# Designing a minibinder against an alpha/beta hydrolase

How does a small protein grip a surface that mixes greasy side chains, charges and the backbone of a beta strand? It must cover the nonpolar patches while giving nearby polar groups something to replace the water they lose. That is the problem on this alpha/beta hydrolase from Pseudomonadota.

Target sequence: MTIHTMEASQDAFCDLPGGVRLCYRIYGPVHGEPLLLIAGMTLQLTFWPPALIDALIQCGYRVIVFDNRDVGRSSRIPRPGPSVLRQFLRWPVKDGYDLEDMAQDTIGLLDSLQLKRAHVVGMSMGGMIGQVLAARYPQRVLSLTSIISTTGARKVGQPAMSSMLMLTAPPPRTREAAVEQYSRIMAHIGTQAYPADDAARRAYAAHAWDRGQQARDHESTTRQIGAIIKSGDRTDEIRRIQAPTLVVHGDRDLLVAPSGGIATAAAIPGADMVTVRGMGHDIPDGVVPLLTSLIDGHIRRRATRAAAEPVRTGRHIA

Starting binder, 65 residues: MRVTLELHFENGKIINLSAEETAELMRKFPKEVTILNFNDFLHDVIDLYEELEGDPIVFVVTRKV

Computed backbone of the complex, before any changes:
């Protein structure tokens, strides 16, 4: 009996046509259906809980994680991000990149791996990128799972005031300060109802600092904020998504209010939504069994339905 | 907003509410149910099943196609 487990993968690199280099890792069976994990703003590919990757591998998926542009060991974009005033006013930087550019990065990664299609699972900003990907590249997306994300509409998915105040702290200048800041932020916005693992949070932050945050590149963070601002309200765009879609949101999310997930599900045709009681703006180990079951079940239900019910031929059905 | 609800409780009980049943509960909510207050509505629905012992771990909201 062979048990598929997460094996420590080394960082690999691909060079995209536009000059961006992405760092990625692949786990699981070579012939498994490809499943792409897209992390949120500032988060490196090491953010994904090992338990989640292991569980998805045990379901038979070929799991792909990567550092988004401006993160970790992927390329930094040598342009200024929006000033604080522009961020407050939500004014885009005209020559900055947007979420479409980041979605094109994922297309380039899939192309370099010779993968025509993949299941897409994105959290937070990664959910926004996944939404753009599914809307603009429907032939490349087998299914979408959008976790703790939003549409960009101004009336939904906004941070609680307490979260905004905490995020205005100056960027850390040392490894130790970065670890402490991450721990404090995650204690506030993260999940309270499932066992919180502060040691794991601190280990991630320390490793992230060593791996790719040594220079304290605050401009990389502002460029990603700029991408979200530049893409703006995507509600009308995501109405065009054809991929089977699952929306997962925590009812205690203080960074992206639950209305963001509800709006995402409302906008995407045929989307199912699951609200996880007590979940905040993270993926704690305690949520992993549920989240794995939801993702795998979502994928399998769509495969069964697609095989049994062909595309409508124009006949009217109630 | 047209949805169904599925409440999964720790004791293994599952409560399923059809779109019609959910709509009736929405009409009884003190305000018009919108995207902005939907989470509050869900908590009120959960409270209706308080006597079933235990809170739901997960509630599922699906959109009828």
């Amino acid at each position: 009996m062979t048990i598929h487990t997460m094996e420590a993968s080394q960082d690999a690199f691909c060079d995209l046509p536009g000059g961006v280099r992405l760092c990625y890792r692949i786990y699981g069976p070579v012939h498994g259906e490809p499943l792409l994990l897209i992390a949120g703003m500032t988060l490196q590919l090491t953010f994904w809980p090992p338990a989640l990757i292991d569980a998805l591998i045990q379901c038979g998926y070929r799991v792909i994680v990567f550092d988004n542009r401006d993160v970790g060991r992927s390329s930094r974009i040598p342009r200024p991000g929006p000033s604080v005033l522009r961020q407050f006013l939500r004014w885009p930087v005209k020559d900055g990149y947007d979420l479409e550019d980041m979605a094109q990065d994922t297309i380039g990664l899939l192309d370099s791996l010779q993968l025509k299609r993949a299941h897409v699972v994105g959290m937070s900003m990664g959910g926004m990128i996944g939404q753009v990907l599914a809307a603009r590249y429907p032939q490349r997306v087998l299914s979408l799972t959008s976790i703790i994300s939003t549409t960009g509409a101004r009336k939904v998915g906004q941070p609680a005031m307490s979260s905004m105040l905490m995020l205005t702290a100056p960027p850390p200048r040392t490894r130790e300060a970065a670890v402490e800041q991450y721990s404090r932020i995650m204690a506030h916005i993260g999940t309270q109802a499932y066992p919180a693992d502060d040691a794991a949070r601190r280990a991630y932050a320390a490793h992230a600092w060593d791996r790719g945050q040594q220079a304290r590149d605050h401009e990389s963070t502002t460029r990603q904020i700029g991408a979200i601002i530049k893409s703006g309200d995507r509600t009308d765009e995501i109405r065009r998504i054809q991929a089977p879609t699952l929306v997962v949101h925590g009812d205690r999310d203080l960074l992206v209010a639950p209305s963001g997930g509800i709006a995402t599900a409302a906008a995407i045709p045929g989307a199912d939504m699951v609200t996880v009681r007590g979940m905040g703006h993270d993926i704690p180990d305690g949520v992993v069994p549920l989240l794995t079951s939801l993702i795998d079940g979502h994928i399998r239900r769509r495969a069964t339905r697609a095989a049994a019910e062909p595309v409508r031929t124009g006949r009217h059905i109630a | 907003m047209r949805v169904t609800l599925e409440l999964h409780f720790e004791n293994g009980k599952i409560i399923n509410l059809s779109a019609e049943e959910t709509a009736e509960l929405m009409r009884k909510f003190p305000k018009e149910v919108t995207i902005l207050n939907f989470n509050d509505f869900l908590h009120d629905v959960i409270d209706l099943y308080e006597e079933l012992e235990g809170d739901p771990i997960v509630f599922v909201v699906t959109r009828k196609v």

The binder presents its second helix and third strand to the target. All structures and binding effects here come from computation, and none is measured. Each variant is made from the running best and compared with it.

## Phenylalanine 59 to leucine

Binder Phe59, in the strand, packs against target Thr275 and shares a backbone hydrogen bond with it. What happens to binding with leucine here?

It is predicted to weaken. No reliable pose emerges, so there are no contacts to explain why. The starting design stays.

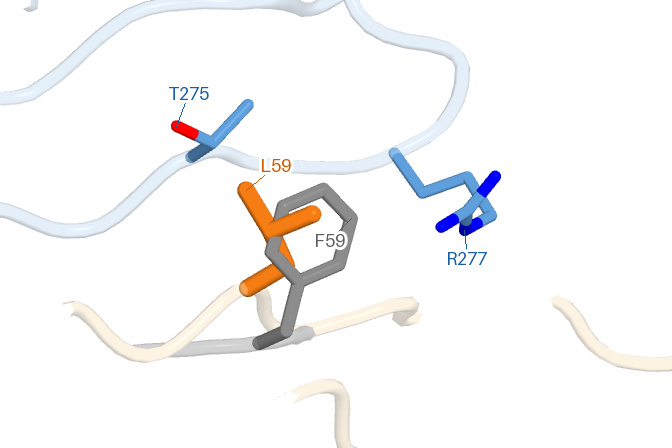
Phenylalanine 59 to leucine near target Thr275 and Arg277, with the old side chain gray, the new one orange and target residues blue. Here and below, any dashes link polar atoms that lie close in one sampled model; some don't hold up in repeat predictions, and the text doesn't count them.

## Valine 58 to isoleucine and phenylalanine 59 to tyrosine

Binder Val58 rests on target Leu290, while Phe59 holds Thr275. Are these two mutations bad news for binding?

Yes, predicted binding suffers greatly, and both are dropped. The placement is again uncertain, and neither mutation can be blamed individually.

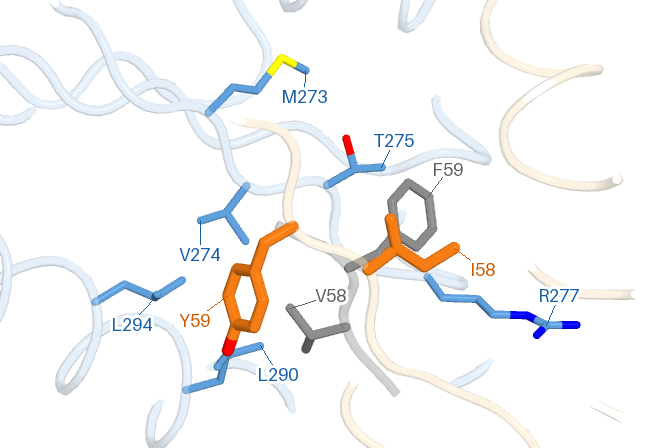
Valine 58 to isoleucine and phenylalanine 59 to tyrosine, laid onto the earlier pose near target Thr275, Arg277 and Leu290.

## Histidine 43 to leucine and phenylalanine 59 to glutamine

Binder His43, in the helix, hydrogen-bonds to target Asp251, and Phe59 still meets Thr275. Is binding enhanced by replacing both?

Yes, greatly in the prediction, making this the running best. Leu43 packs against Asp251, Gln59 lies on target Val274, and the pose shifts. Binder Val58 takes over Ile57's backbone bond to target Arg277, which binder Ile46 now touches. Binder Val60 leaves Val274 to pair with Thr275, and Val61 loses its backbone bond to target Met273. The new strand alignment may fit better, though this variant cannot separate the two mutations.

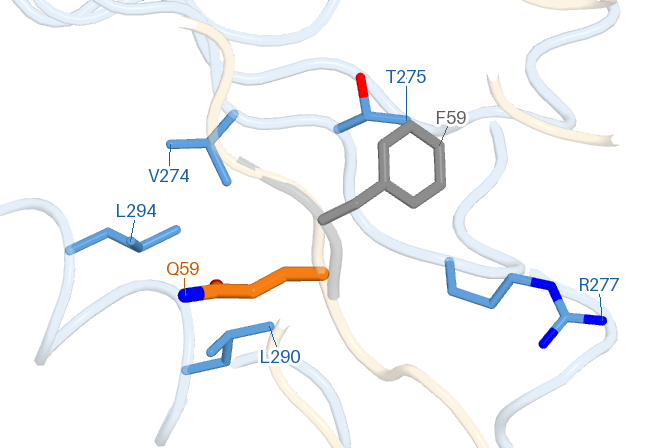
Phenylalanine 59 to glutamine near target Val274, Thr275 and Leu290.

## Leucine 43 to histidine

Binder Leu43 lies against target Asp251. What happens if histidine returns?

Predicted binding improves, and this becomes the running best. The hydrogen bond is back, and a carboxylate probably prefers a polar partner to a hydrocarbon. Gln59 is now the only difference from the start, so it accounts for the gain over that design.

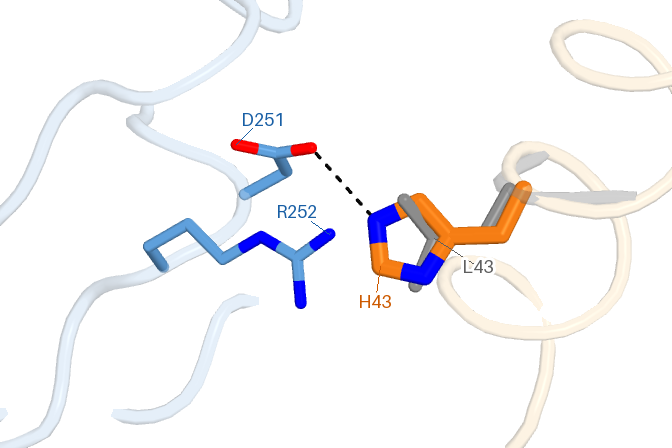
Leucine 43 to histidine near target Asp251 and Arg252.

## Leucine 36 to tyrosine and isoleucine 46 to tryptophan

In the binder's helix, Leu36 touches target Lys155 and Ile46 touches Arg277. Do two aromatic rings spell trouble?

No, predicted binding is about the same, and neither is kept. Tyr36 meets target Lys155 and Val156, while Trp46 spreads over Asp251, Thr275 and Arg277. Covering such largely polar surface may earn little.

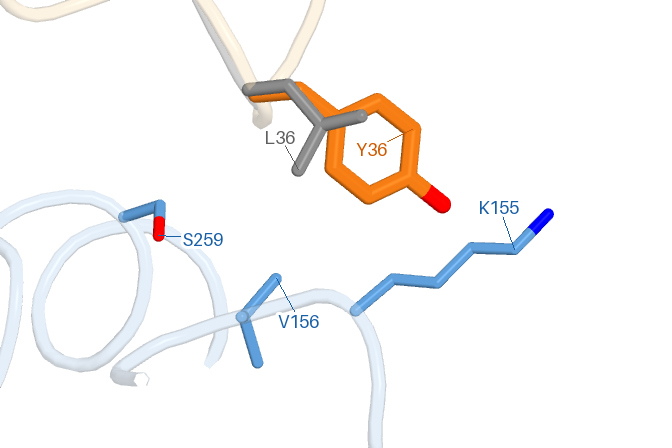
Leucine 36 to tyrosine near target Lys155, Val156 and Ser259.

## Isoleucine 35 to alanine

Binder Ile35 packs against Ile262 and Ala263 on a target helix. Does alanine enhance binding?

No, predicted binding is sharply diminished, so Ile35 stays. Ala35 reaches only Ile262, and a lone methyl group probably leaves this nonpolar patch poorly covered.

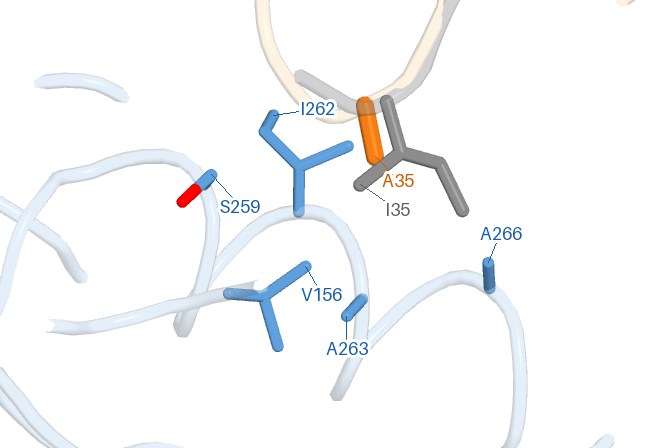
Isoleucine 35 to alanine near target Ser259, Ile262 and Ala263.

## Asparagine 39 to histidine

From the binder's helix, Asn39 hydrogen-bonds to the backbone of target Asp251 and packs against it and Pro258. How does binding respond to histidine?

It is predicted to get much weaker, so Asn39 stays. His39 makes the same contacts, which therefore do not explain the loss. The ring may fit less comfortably than the small amide.

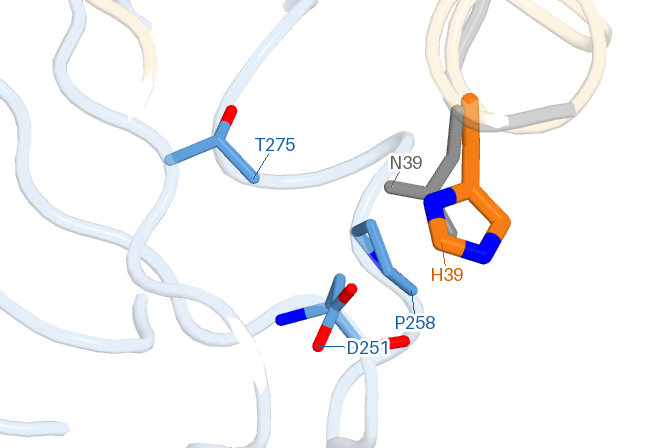
Asparagine 39 to histidine near target Asp251 and Pro258.

## Isoleucine 35 to alanine and valine 61 to isoleucine

Binder Ile35 covers target Ile262 and Ala263, and Val61, in the strand, rests on Val274. Is this pair bad for binding?

Yes, predicted binding suffers, and the pair is dropped. Ala35 again loses Ala263, while Ile61 stays on Val274. The fall is smaller than with Ala35 alone, so Ile61 may compensate somewhat, though it gains no new partner.

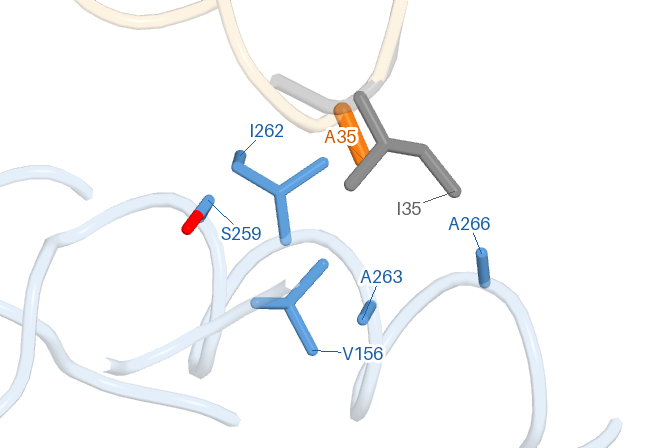
Isoleucine 35 to alanine in the double variant, near target Ile262 and Ala263.

## Lysine 64 to asparagine

At the end of the binder's strand, Lys64 hydrogen-bonds to the backbone of target Ala265, Ala266 and Ile268, where a helix ends. Is binding enhanced by asparagine?

No, it is essentially unaltered in the prediction, and Lys64 stays. Asn64 only grazes the two alanines. The lost bonds may be worth little because water can replace them.

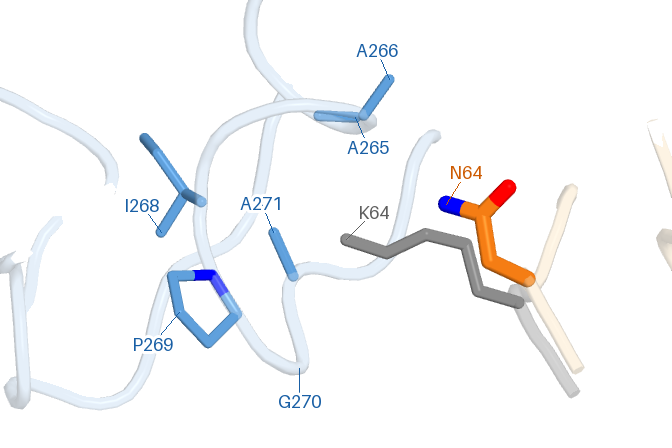
Lysine 64 to asparagine near target Ala265, Ala266 and Ile268.

## Arginine 63 to alanine

Binder Arg63, in the strand, lies against target Asp272 and forms a salt bridge with it. What happens with alanine?

Predicted binding weakens, so Arg63 stays. Ala63 hardly reaches Asp272, and the lost charge pairing and packing are the likely cost.

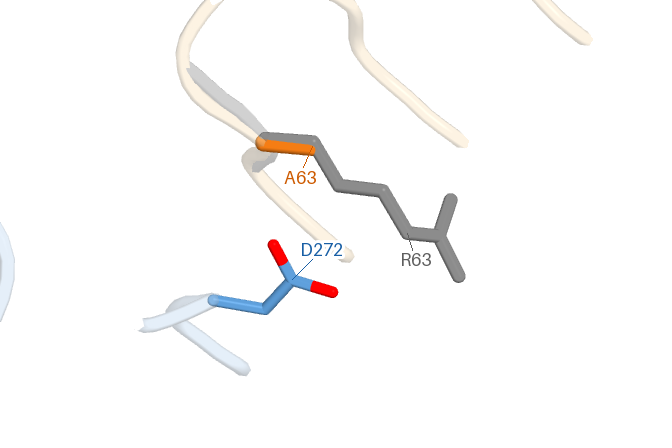
Arginine 63 to alanine near target Asp272.

## Arginine 63 to lysine and lysine 64 to arginine

Binder Arg63 pairs with target Asp272, while Lys64 bonds to the end of the target helix. Is swapping them bad news?

Yes, predicted binding falls, and the swap is dropped. Arg64 keeps the backbone bonds and packs on Ala266, but Lys63 touches Asp272 without a salt bridge. Arginine's forked tip may suit that carboxylate better, although the swap does not isolate either mutation.

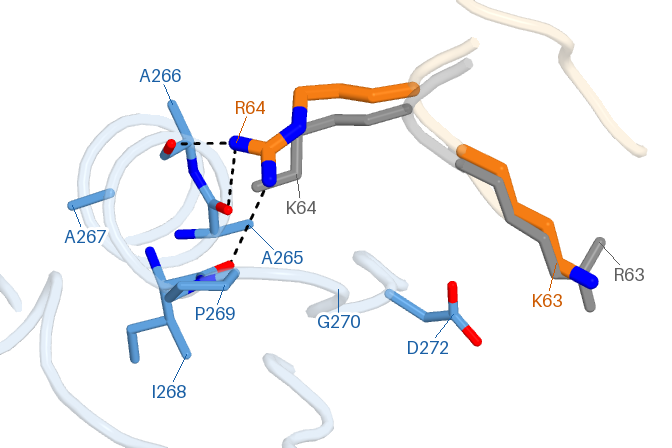
Arginine 63 to lysine and lysine 64 to arginine near target Asp272, Ala265 and Ala266.

## Glutamine 59 to tryptophan

Binder Gln59 rests on target Val274. Does tryptophan enhance binding?

Yes, the prediction improves, giving a new running best. Trp59 keeps Val274 and also reaches target Leu290, probably burying more nonpolar surface in the shifted pose. Greasiness alone cannot be the rule here, since glutamine outperforms phenylalanine and leucine.

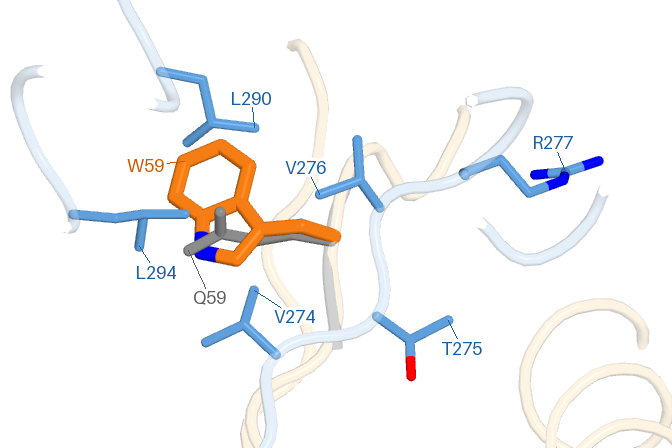
Glutamine 59 to tryptophan near target Val274, Leu290 and Leu294.

## Leucine 36 to phenylalanine

Binder Leu36 now just brushes target Lys155, Val156 and Ser259. What does phenylalanine do to binding?

Very little is predicted to change, and Leu36 stays. Phe36 packs on Lys155 and Val156, as tyrosine does, suggesting that this loop offers little reward.

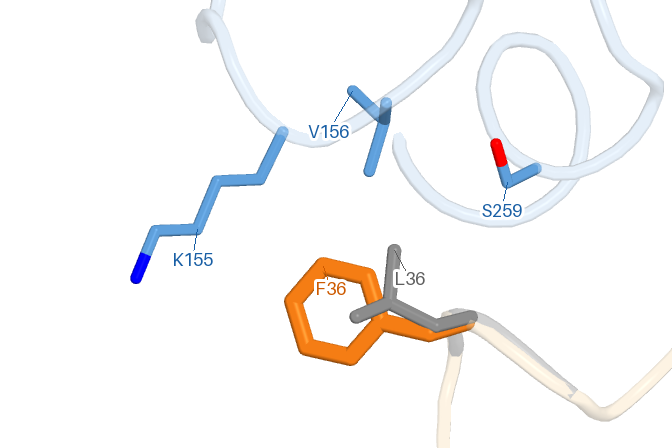
Leucine 36 to phenylalanine near target Lys155, Val156 and Ser259.

## Phenylalanine 38 to methionine

Binder Phe38, in the helix, packs against target Ile262. Does methionine hurt binding?

No, the predicted effect is neutral, and Phe38 stays. Met38 also covers Ile262, so a sizeable nonpolar side chain seems sufficient.

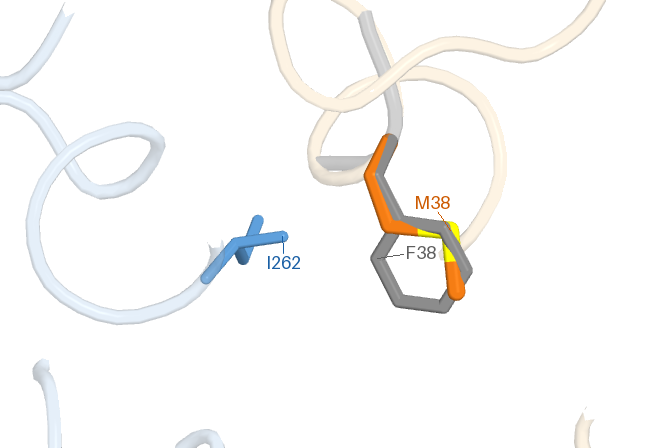
Phenylalanine 38 to methionine near target Ile262.

## Valine 58 to glutamine

Binder Val58 shares a backbone hydrogen bond with target Arg277. Is binding enhanced by glutamine?

No, predicted binding is essentially unaltered, and Val58 stays. Gln58 keeps the bond, probably because either side chain leaves the backbone free to pair.

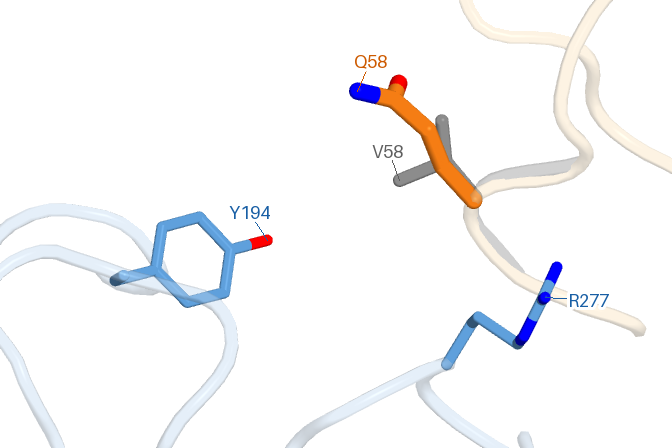
Valine 58 to glutamine near target Tyr194 and Arg277.

## What this target wants

The best design overall differs from the start only by phenylalanine 59 to tryptophan, yet it is predicted to bind far better, in a confidently modelled pose.

Final binder: MRVTLELHFENGKIINLSAEETAELMRKFPKEVTILNFNDFLHDVIDLYEELEGDPIVWVVTRKV

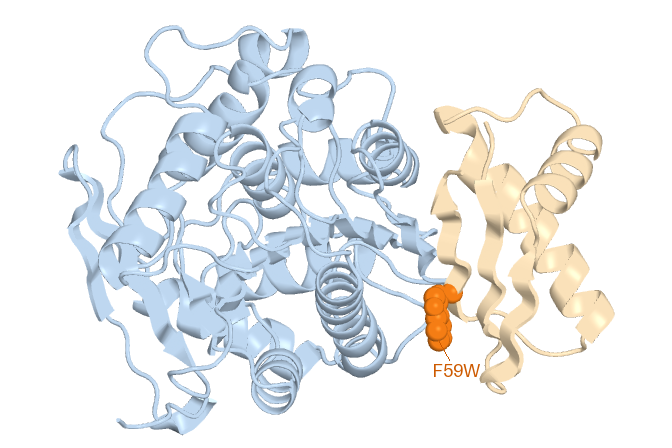
The final complex, with the target pale blue, the binder pale orange and the side chain that differs from the start as orange spheres.

The predictions favor strand pairing, with binder Val58, Val60 and Thr62 bonded through their backbones to target Arg277, Thr275 and Met273. Beside this seam, they favor tryptophan at binder position 59, across target Val274 and Leu290, and a bulky nonpolar residue at 35, over Ile262 and Ala263.

The target's acids are best met by specific polar partners: binder Asn39 and His43 at Asp251, and Arg63 at Asp272. Binder Glu50 also forms a salt bridge with target Arg277, though its worth is untested. Binder positions 36, 38, 58 and 64 tolerate the single mutations tried.

The predictions argue against alanine at binder positions 35 and 63, histidine at 39, leucine at 43 and 59, the Ile58 and Tyr59 pair, and swapping Arg63 with Lys64.